# Mutating a nanobody against cytochrome b562

The target was cytochrome b562 from Roseobacteraceae, and the binder was a 115-residue nanobody. All structures and binding effects described here were predicted by a model, and none was measured.

Target sequence: MKHSVKILTTAMAIVLGCLTQAKAEEGVSHYEALPSETLAEAVENFVTYNNKVQEVLARETLSVADMEEIHQFTYTLETALAKINEELGALPVVLEEVHLASESDNPARLRAVAEVYLEQAEVLDR

Starting nanobody: QVQLQESGGGLVQAGGSLRLSCAVSGITVSLSRLYWYRQAPGKQRELVAIISKRGGTFYADSAKGRFTISRDNTKNTVYLQMDNLKPEDTAVYYCNAYDDGRRYWGQGTQVTVSS

Computed backbone of the complex, before any changes:
Amino acid sequence: MKHSVKILTTAMAIVLGCLTQAKAEEGVSHYEALPSETLAEAVENFVTYNNKVQEVLARETLSVADMEEIHQFTYTLETALAKINEELGALPVVLEEVHLASESDNPARLRAVAEVYLEQAEVLDR
Amino acid sequence: QVQLQESGGGLVQAGGSLRLSCAVSGITVSLSRLYWYRQAPGKQRELVAIISKRGGTFYADSAKGRFTISRDNTKNTVYLQMDNLKPEDTAVYYCNAYDDGRRYWGQGTQVTVSS
Repeated sequence: MKHSVKILTTAMAIVLGCLTQAKAEEGVSHYEALPSETLAEAVENFVTYNNKVQEVLARETLSVADMEEIHQFTYTLETALAKINEELGALPVVLEEVHLASESDNPARLRAVAEVYLEQAEVLDR
Repeated sequence: QVQLQESGGGLVQAGGSLRLSCAVSGITVSLSRLYWYRQAPGKQRELVAIISKRGGTFYADSAKGRFTISRDNTKNTVYLQMDNLKPEDTAVYYCNAYDDGRRYWGQGTQVTVSS
């Protein structure tokens, strides 16, 4: 979780971004990061906004306005990436325990920790 | 509205014990995946313990043998029993639940272990 995106933790109902200040206008929709409240939303926003960055970079030159577009896209990308990390963060440590248990002489332990791991992995189910 | 409220933190001397509680409303503890995390100053938040819907548990290496996660389904409450506390256990402890595709966080309770 990033410090400057604490506004994002309220974005379950929420808002963020340095360019929001420059707007000062209500709605703040033009500079507000899109929320990513579920893993599915986060992955969709991540892919979509990376594609938007690619589109800007495909232009022959980068104007100040083009650079500002990318700057704005990074707010949504930061929010989406933070959510992805939050949802997937437990998987590596639990999977490592499954790995170690599978090398041990303790099948009851393997069954127990594998069950926890498989339950954790369900965040990726469609 | 889902709410998770931690309590039971405080100042304790090394070697002591604390029991953290997390009162949960808006979702059912017995149907949820439940977690304790902690975050020490200047460090990233780290997983401490998991209890699955069926009662299976996982503990981070730093917690194994000293900490116990449990729940009381009738009180809709999650616990973390912390024994043999060490100064490196000093952190804000967060309760967390994953239910029906959404993750919920408590506001945290401070645990400070003095040497």

Residues are numbered sequentially along each chain, without an antibody numbering scheme.

The starting design sat on a largely helical, glutamate-rich surface. In CDR1, R33 formed a salt bridge with target E122, and Y35 hydrogen-bonded to target Q120. In CDR2, I50 lay against target V116 and Q120, K53 against target E119, R54 against target E115, and F58 across target V93, V94 and E97. In CDR3, Y98 touched target V123, while R102 and R103 paired with target E37 and E87, respectively.

The framework also took part. L47 rested on target A90, W105 hydrogen-bonded to target E86, and K64 paired with target E97, which lay close to the like-charged binder D61.

## Trial 1

Mutating R to N at position 33 and K to Y at position 53 gave a design that scored far below the start. Binder R33 had paired with target E122, and K53 had made a backbone hydrogen bond with target E119. The variant could not be placed reliably, but removing two positive charges beside acidic residues was a plausible cost.

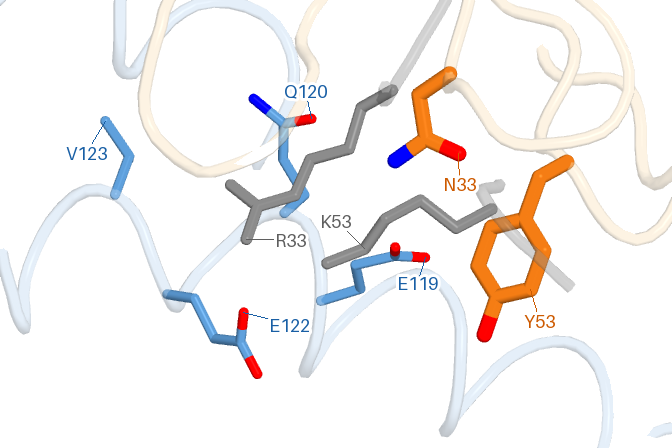
R to N at position 33 and K to Y at position 53, with old side chains gray, new ones orange and target E119, Q120, E122 and V123 blue. These views use one predicted model apiece and draw its polar contacts as dashes; the text follows the consensus of the predictions, so the two can differ.

## Trial 2

Alone, R to Y at position 33 was predicted to be strongly deleterious relative to the start. No dependable pose emerged. Tyrosine cannot replace arginine's salt bridge to target E122, which suggests that the charge mattered here.

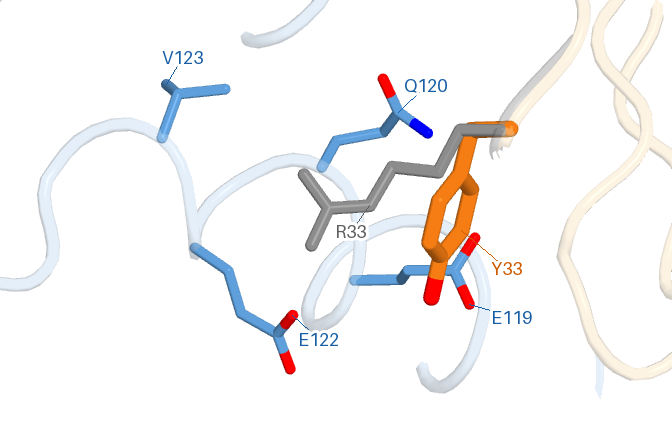
R to Y at position 33, overlaid on the earlier pose near target E119 and E122.

## Trial 3

R to K at position 54 with G to D at position 56 was far inferior to the start by the score. Binder R54 had leaned on target E115, and G56 had grazed target V116. The new contacts were uncertain, although an aspartate so near target E115 may have been repelled.

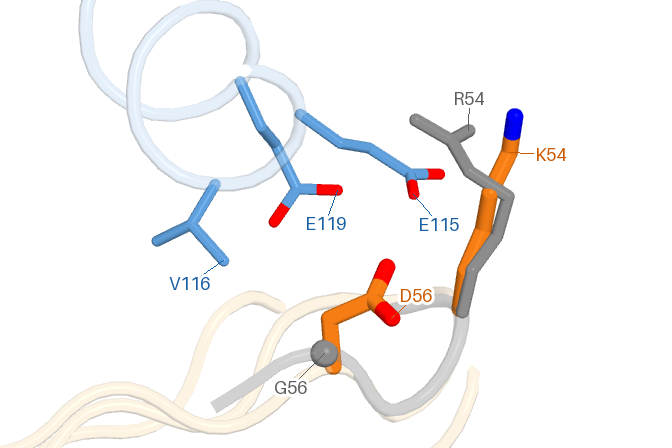
R to K at position 54 and G to D at position 56, overlaid on the earlier pose near target E115, V116 and E119.

## Trial 4

With R to Q at position 54 and Y to K at position 98, the design fell far below the start and had no trustworthy pose. One mutation removed a positive charge beside target E115, and the other replaced the ring on hydrophobic target V123 with a charged chain. Either could have been responsible.

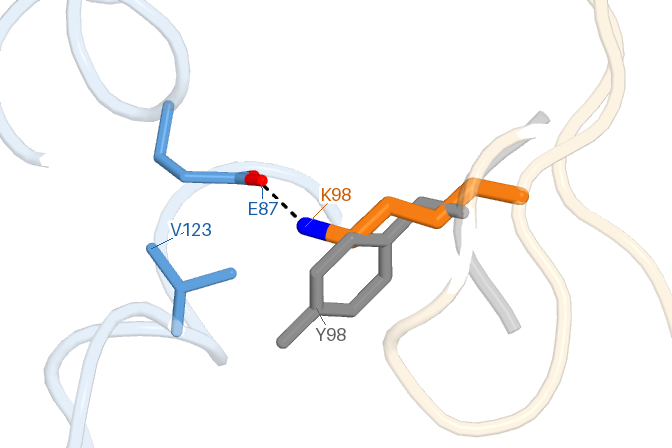
Y to K at position 98, with target E87 and V123.

## Trial 5

Pairing K to F at position 53 with Y to N at position 98 was predicted to be highly deleterious against the start. The original residues had contacted target E119 and V123, and their replacements could not be located with confidence. A small, polar asparagine would probably cover valine poorly, but its effect was not isolated.

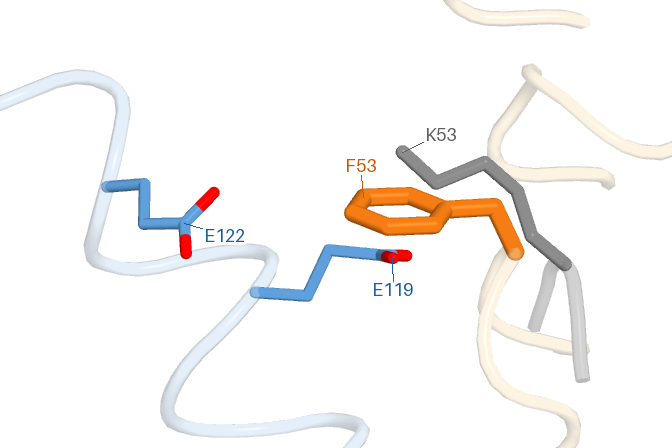
K to F at position 53, with target E119 and E122.

## Trial 6

The single mutation Y to M at position 98 scored far below the start. Methionine lay against target E87 instead of V123, and binder S52 gained a contact with target V116. That gain apparently did not make up for losing the aromatic ring on target V123.

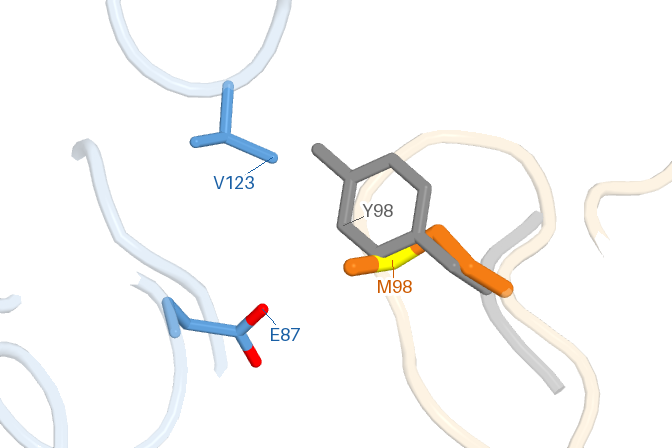
Y to M at position 98, with target E87 and V123.

## Trial 7

G to D at position 101 and R to N at position 103 together were much inferior to the start by the score. Binder G101 had only brushed target T38, whereas R103 had lain along target E86 and E87, forming a salt bridge with the latter. Losing that charge pair was a possible cause, with no reliable pose to confirm it.

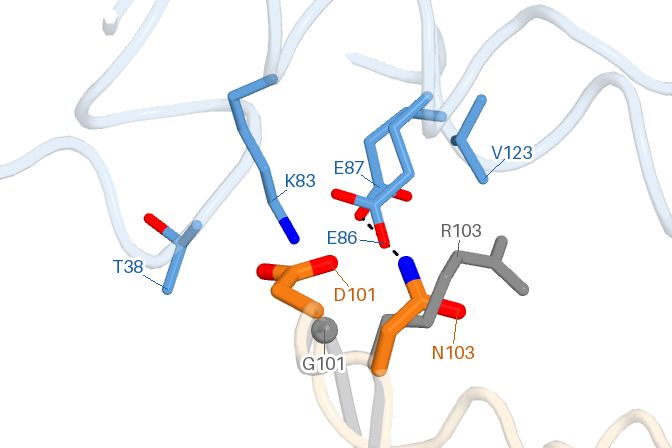
G to D at position 101 and R to N at position 103, with target T38, E86 and E87.

## Trial 8

By itself, R to K at position 54 scored above the start and became the running best. Lysine rested on target E115 just as arginine had, so the contacts did not explain the gain. The result did point to binder D56 as the liability in trial 3.

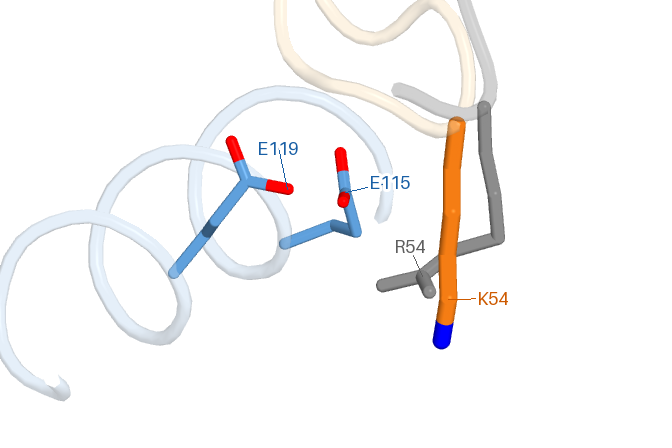
R to K at position 54, with target E115 and E119.

## Trial 9

Adding K to T at position 53 and G to N at position 56 to the running best was predicted to be beneficial, and both were carried forward. Binder T53 kept the backbone hydrogen bond and packing with target E119 and added a second hydrogen bond to it. Where glycine had made little contact, N56 fitted against target A112 and E115 and hydrogen-bonded to E115. Binder T57 also gained a backbone hydrogen bond with target R109.

Neutral hydrogen-bond donors seemed to suit these glutamates, though neither mutation could be credited alone. Asparagine is about as large as aspartate, which suggests that charge had been the problem at position 56.

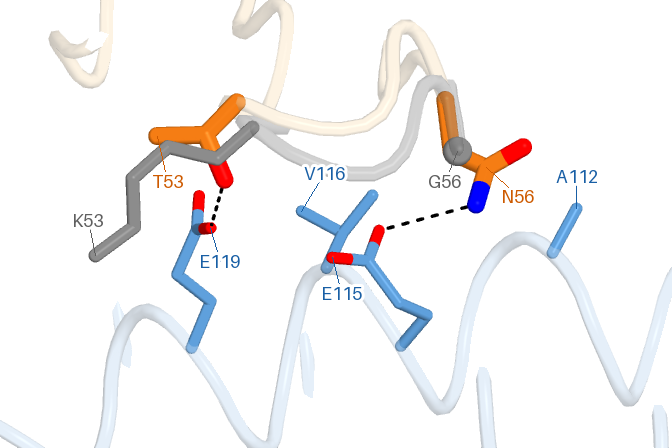
K to T at position 53 and G to N at position 56, with target A112, E115, V116 and E119.

## Trial 10

F to Y at position 58 was predicted to be roughly neutral, and the running best kept phenylalanine. The pose shifted, but the ring still covered target V93, V94 and E97. The added hydroxyl offered no evident advantage.

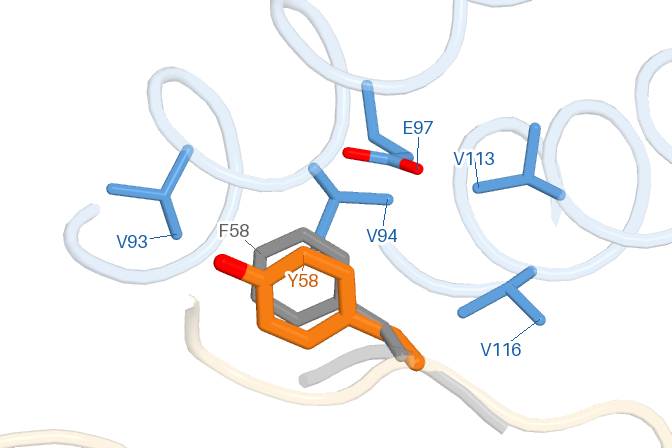
F to Y at position 58, with target V93, V94 and E97.

## Trial 11

The combination of I to G at position 50 and F to L at position 58 scored far below the running best. Binder I50 had covered target V116 and Q120, and F58 had covered target V93, V94 and E97. Shrinking both probably weakened the hydrophobic packing, although the variant's placement was unresolved.

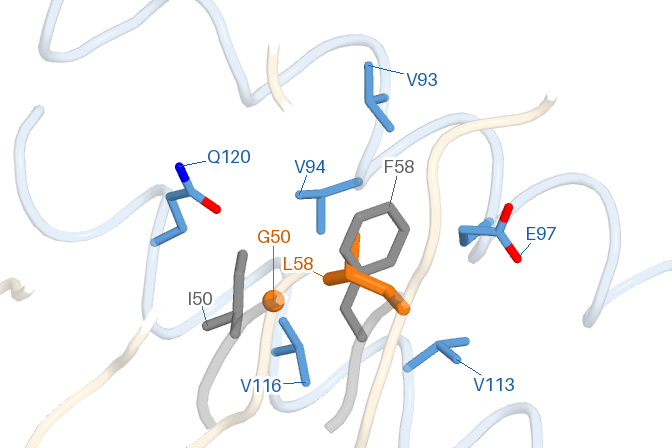
I to G at position 50 and F to L at position 58, with target V93, V94, V116 and Q120.

## Trial 12

R to P at position 33 with S to F at position 52 was far inferior to the running best by the score. Binder R33 had bonded to target E122 and the backbone of E119, while S52 had hydrogen-bonded to target E115. No reliable pose was obtained, but neither new side chain can donate a hydrogen bond, and proline may also have strained the backbone.

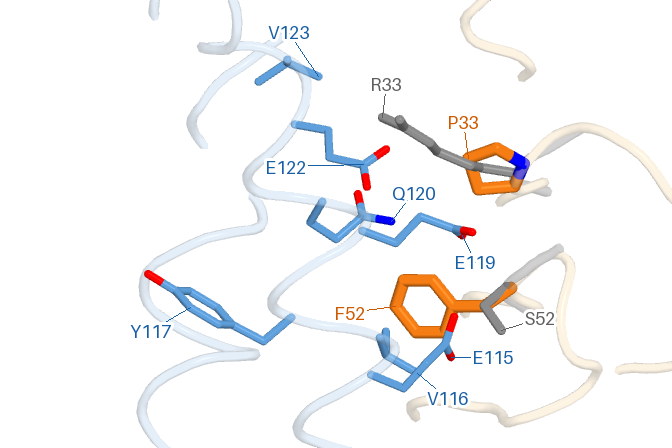
R to P at position 33 and S to F at position 52, overlaid on the earlier pose near target E115, E119 and E122.

## Trial 13

Mutating F to M at position 58 and R to K at position 103 was predicted to be strongly deleterious to the running best. The arrangement of the complex became uncertain. Lysine preserved the charge, so the cost may have come from losing the ring over target V93 and V94, arginine's broad guanidinium group at target E87, or both.

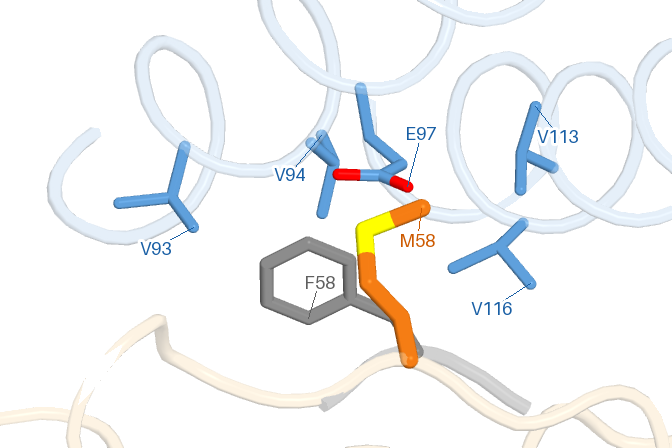
F to M at position 58, with target V93, V94 and E97.

## Trial 14

With T to W at position 57 and R to Y at position 103, the design scored far below the running best. Binder position 57 lost its backbone hydrogen bond with target R109, and the tryptophan scarcely reached target V116. Binder Y103 touched target E87 and V123 but could form no salt bridge. The disturbance appeared to spread, since binder R33 lost its salt bridge to target E122 and I50 its contact with target Q120.

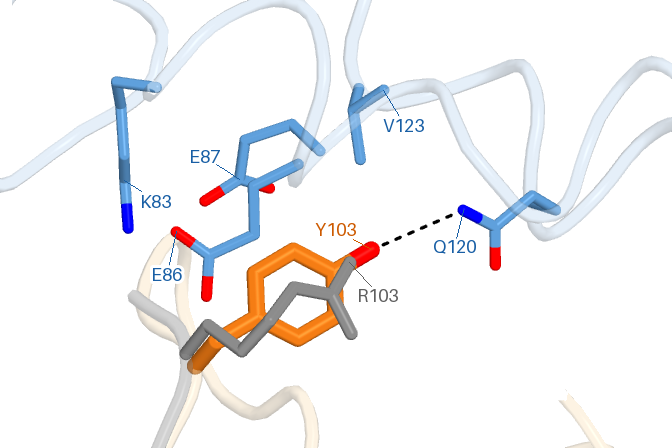
R to Y at position 103, with target E86, E87 and V123.

## Trial 15

G to D at position 101 with R to Y at position 102 was superior to the running best by the score, and both were kept. Binder D101 formed a salt bridge with target R126, where glycine had merely skimmed target T38. Position 102 gave up its salt bridge to target E37, and the tyrosine settled against target T38. The new contacts presumably outweighed the lost one, though the two mutations were not separated. Because D101 was tolerated here, losing binder R103 became the likelier explanation for trial 7.

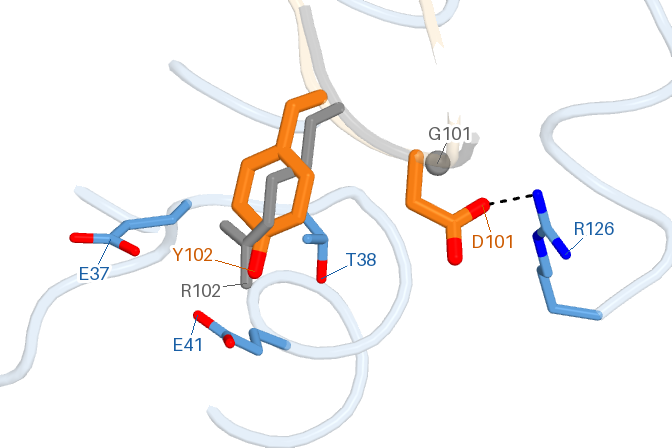
G to D at position 101 and R to Y at position 102, with target E37, T38 and R126.

## The final design and what the target favors

The overall best design came from trial 15 and scored far above the start, with a confidently predicted interface. It carried K to T at position 53, R to K at position 54, G to N at position 56, G to D at position 101 and R to Y at position 102.

Final nanobody: QVQLQESGGGLVQAGGSLRLSCAVSGITVSLSRLYWYRQAPGKQRELVAIISTKGNTFYADSAKGRFTISRDNTKNTVYLQMDNLKPEDTAVYYCNAYDDDYRYWGQGTQVTVSS

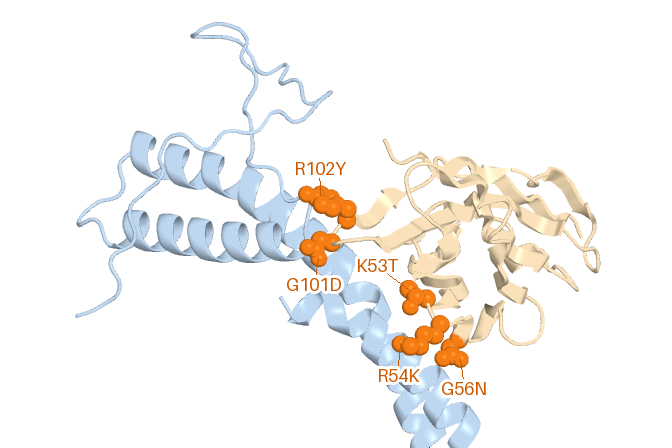
The whole final complex, with the target pale blue, the binder pale orange and side chains that differ from the start as orange spheres.

The predictions favor a binder that covers the target's valines and pairs with the surrounding charges. Coverage came from aromatic rings at binder positions 58 and 98 and isoleucine at 50, while arginines at 33 and 103 met target E122 and E87. Single mutations supported R33 and Y98, whereas the case for I50, R103 and the need for a ring at 58 rested on paired mutations. Binder Y35, L47, K64 and W105 kept their contacts but were never varied.

Near target E115 and E119, the predictions favor small neutral donors at binder positions 52, 53 and 56, along with lysine at 54, which formed a salt bridge with target E115 in the final model. Toward target R126 and T38, they favor aspartate at 101 together with tyrosine at 102. They argue against an acid at binder position 56, thinning the hydrophobic contacts, and replacing R33 or R103.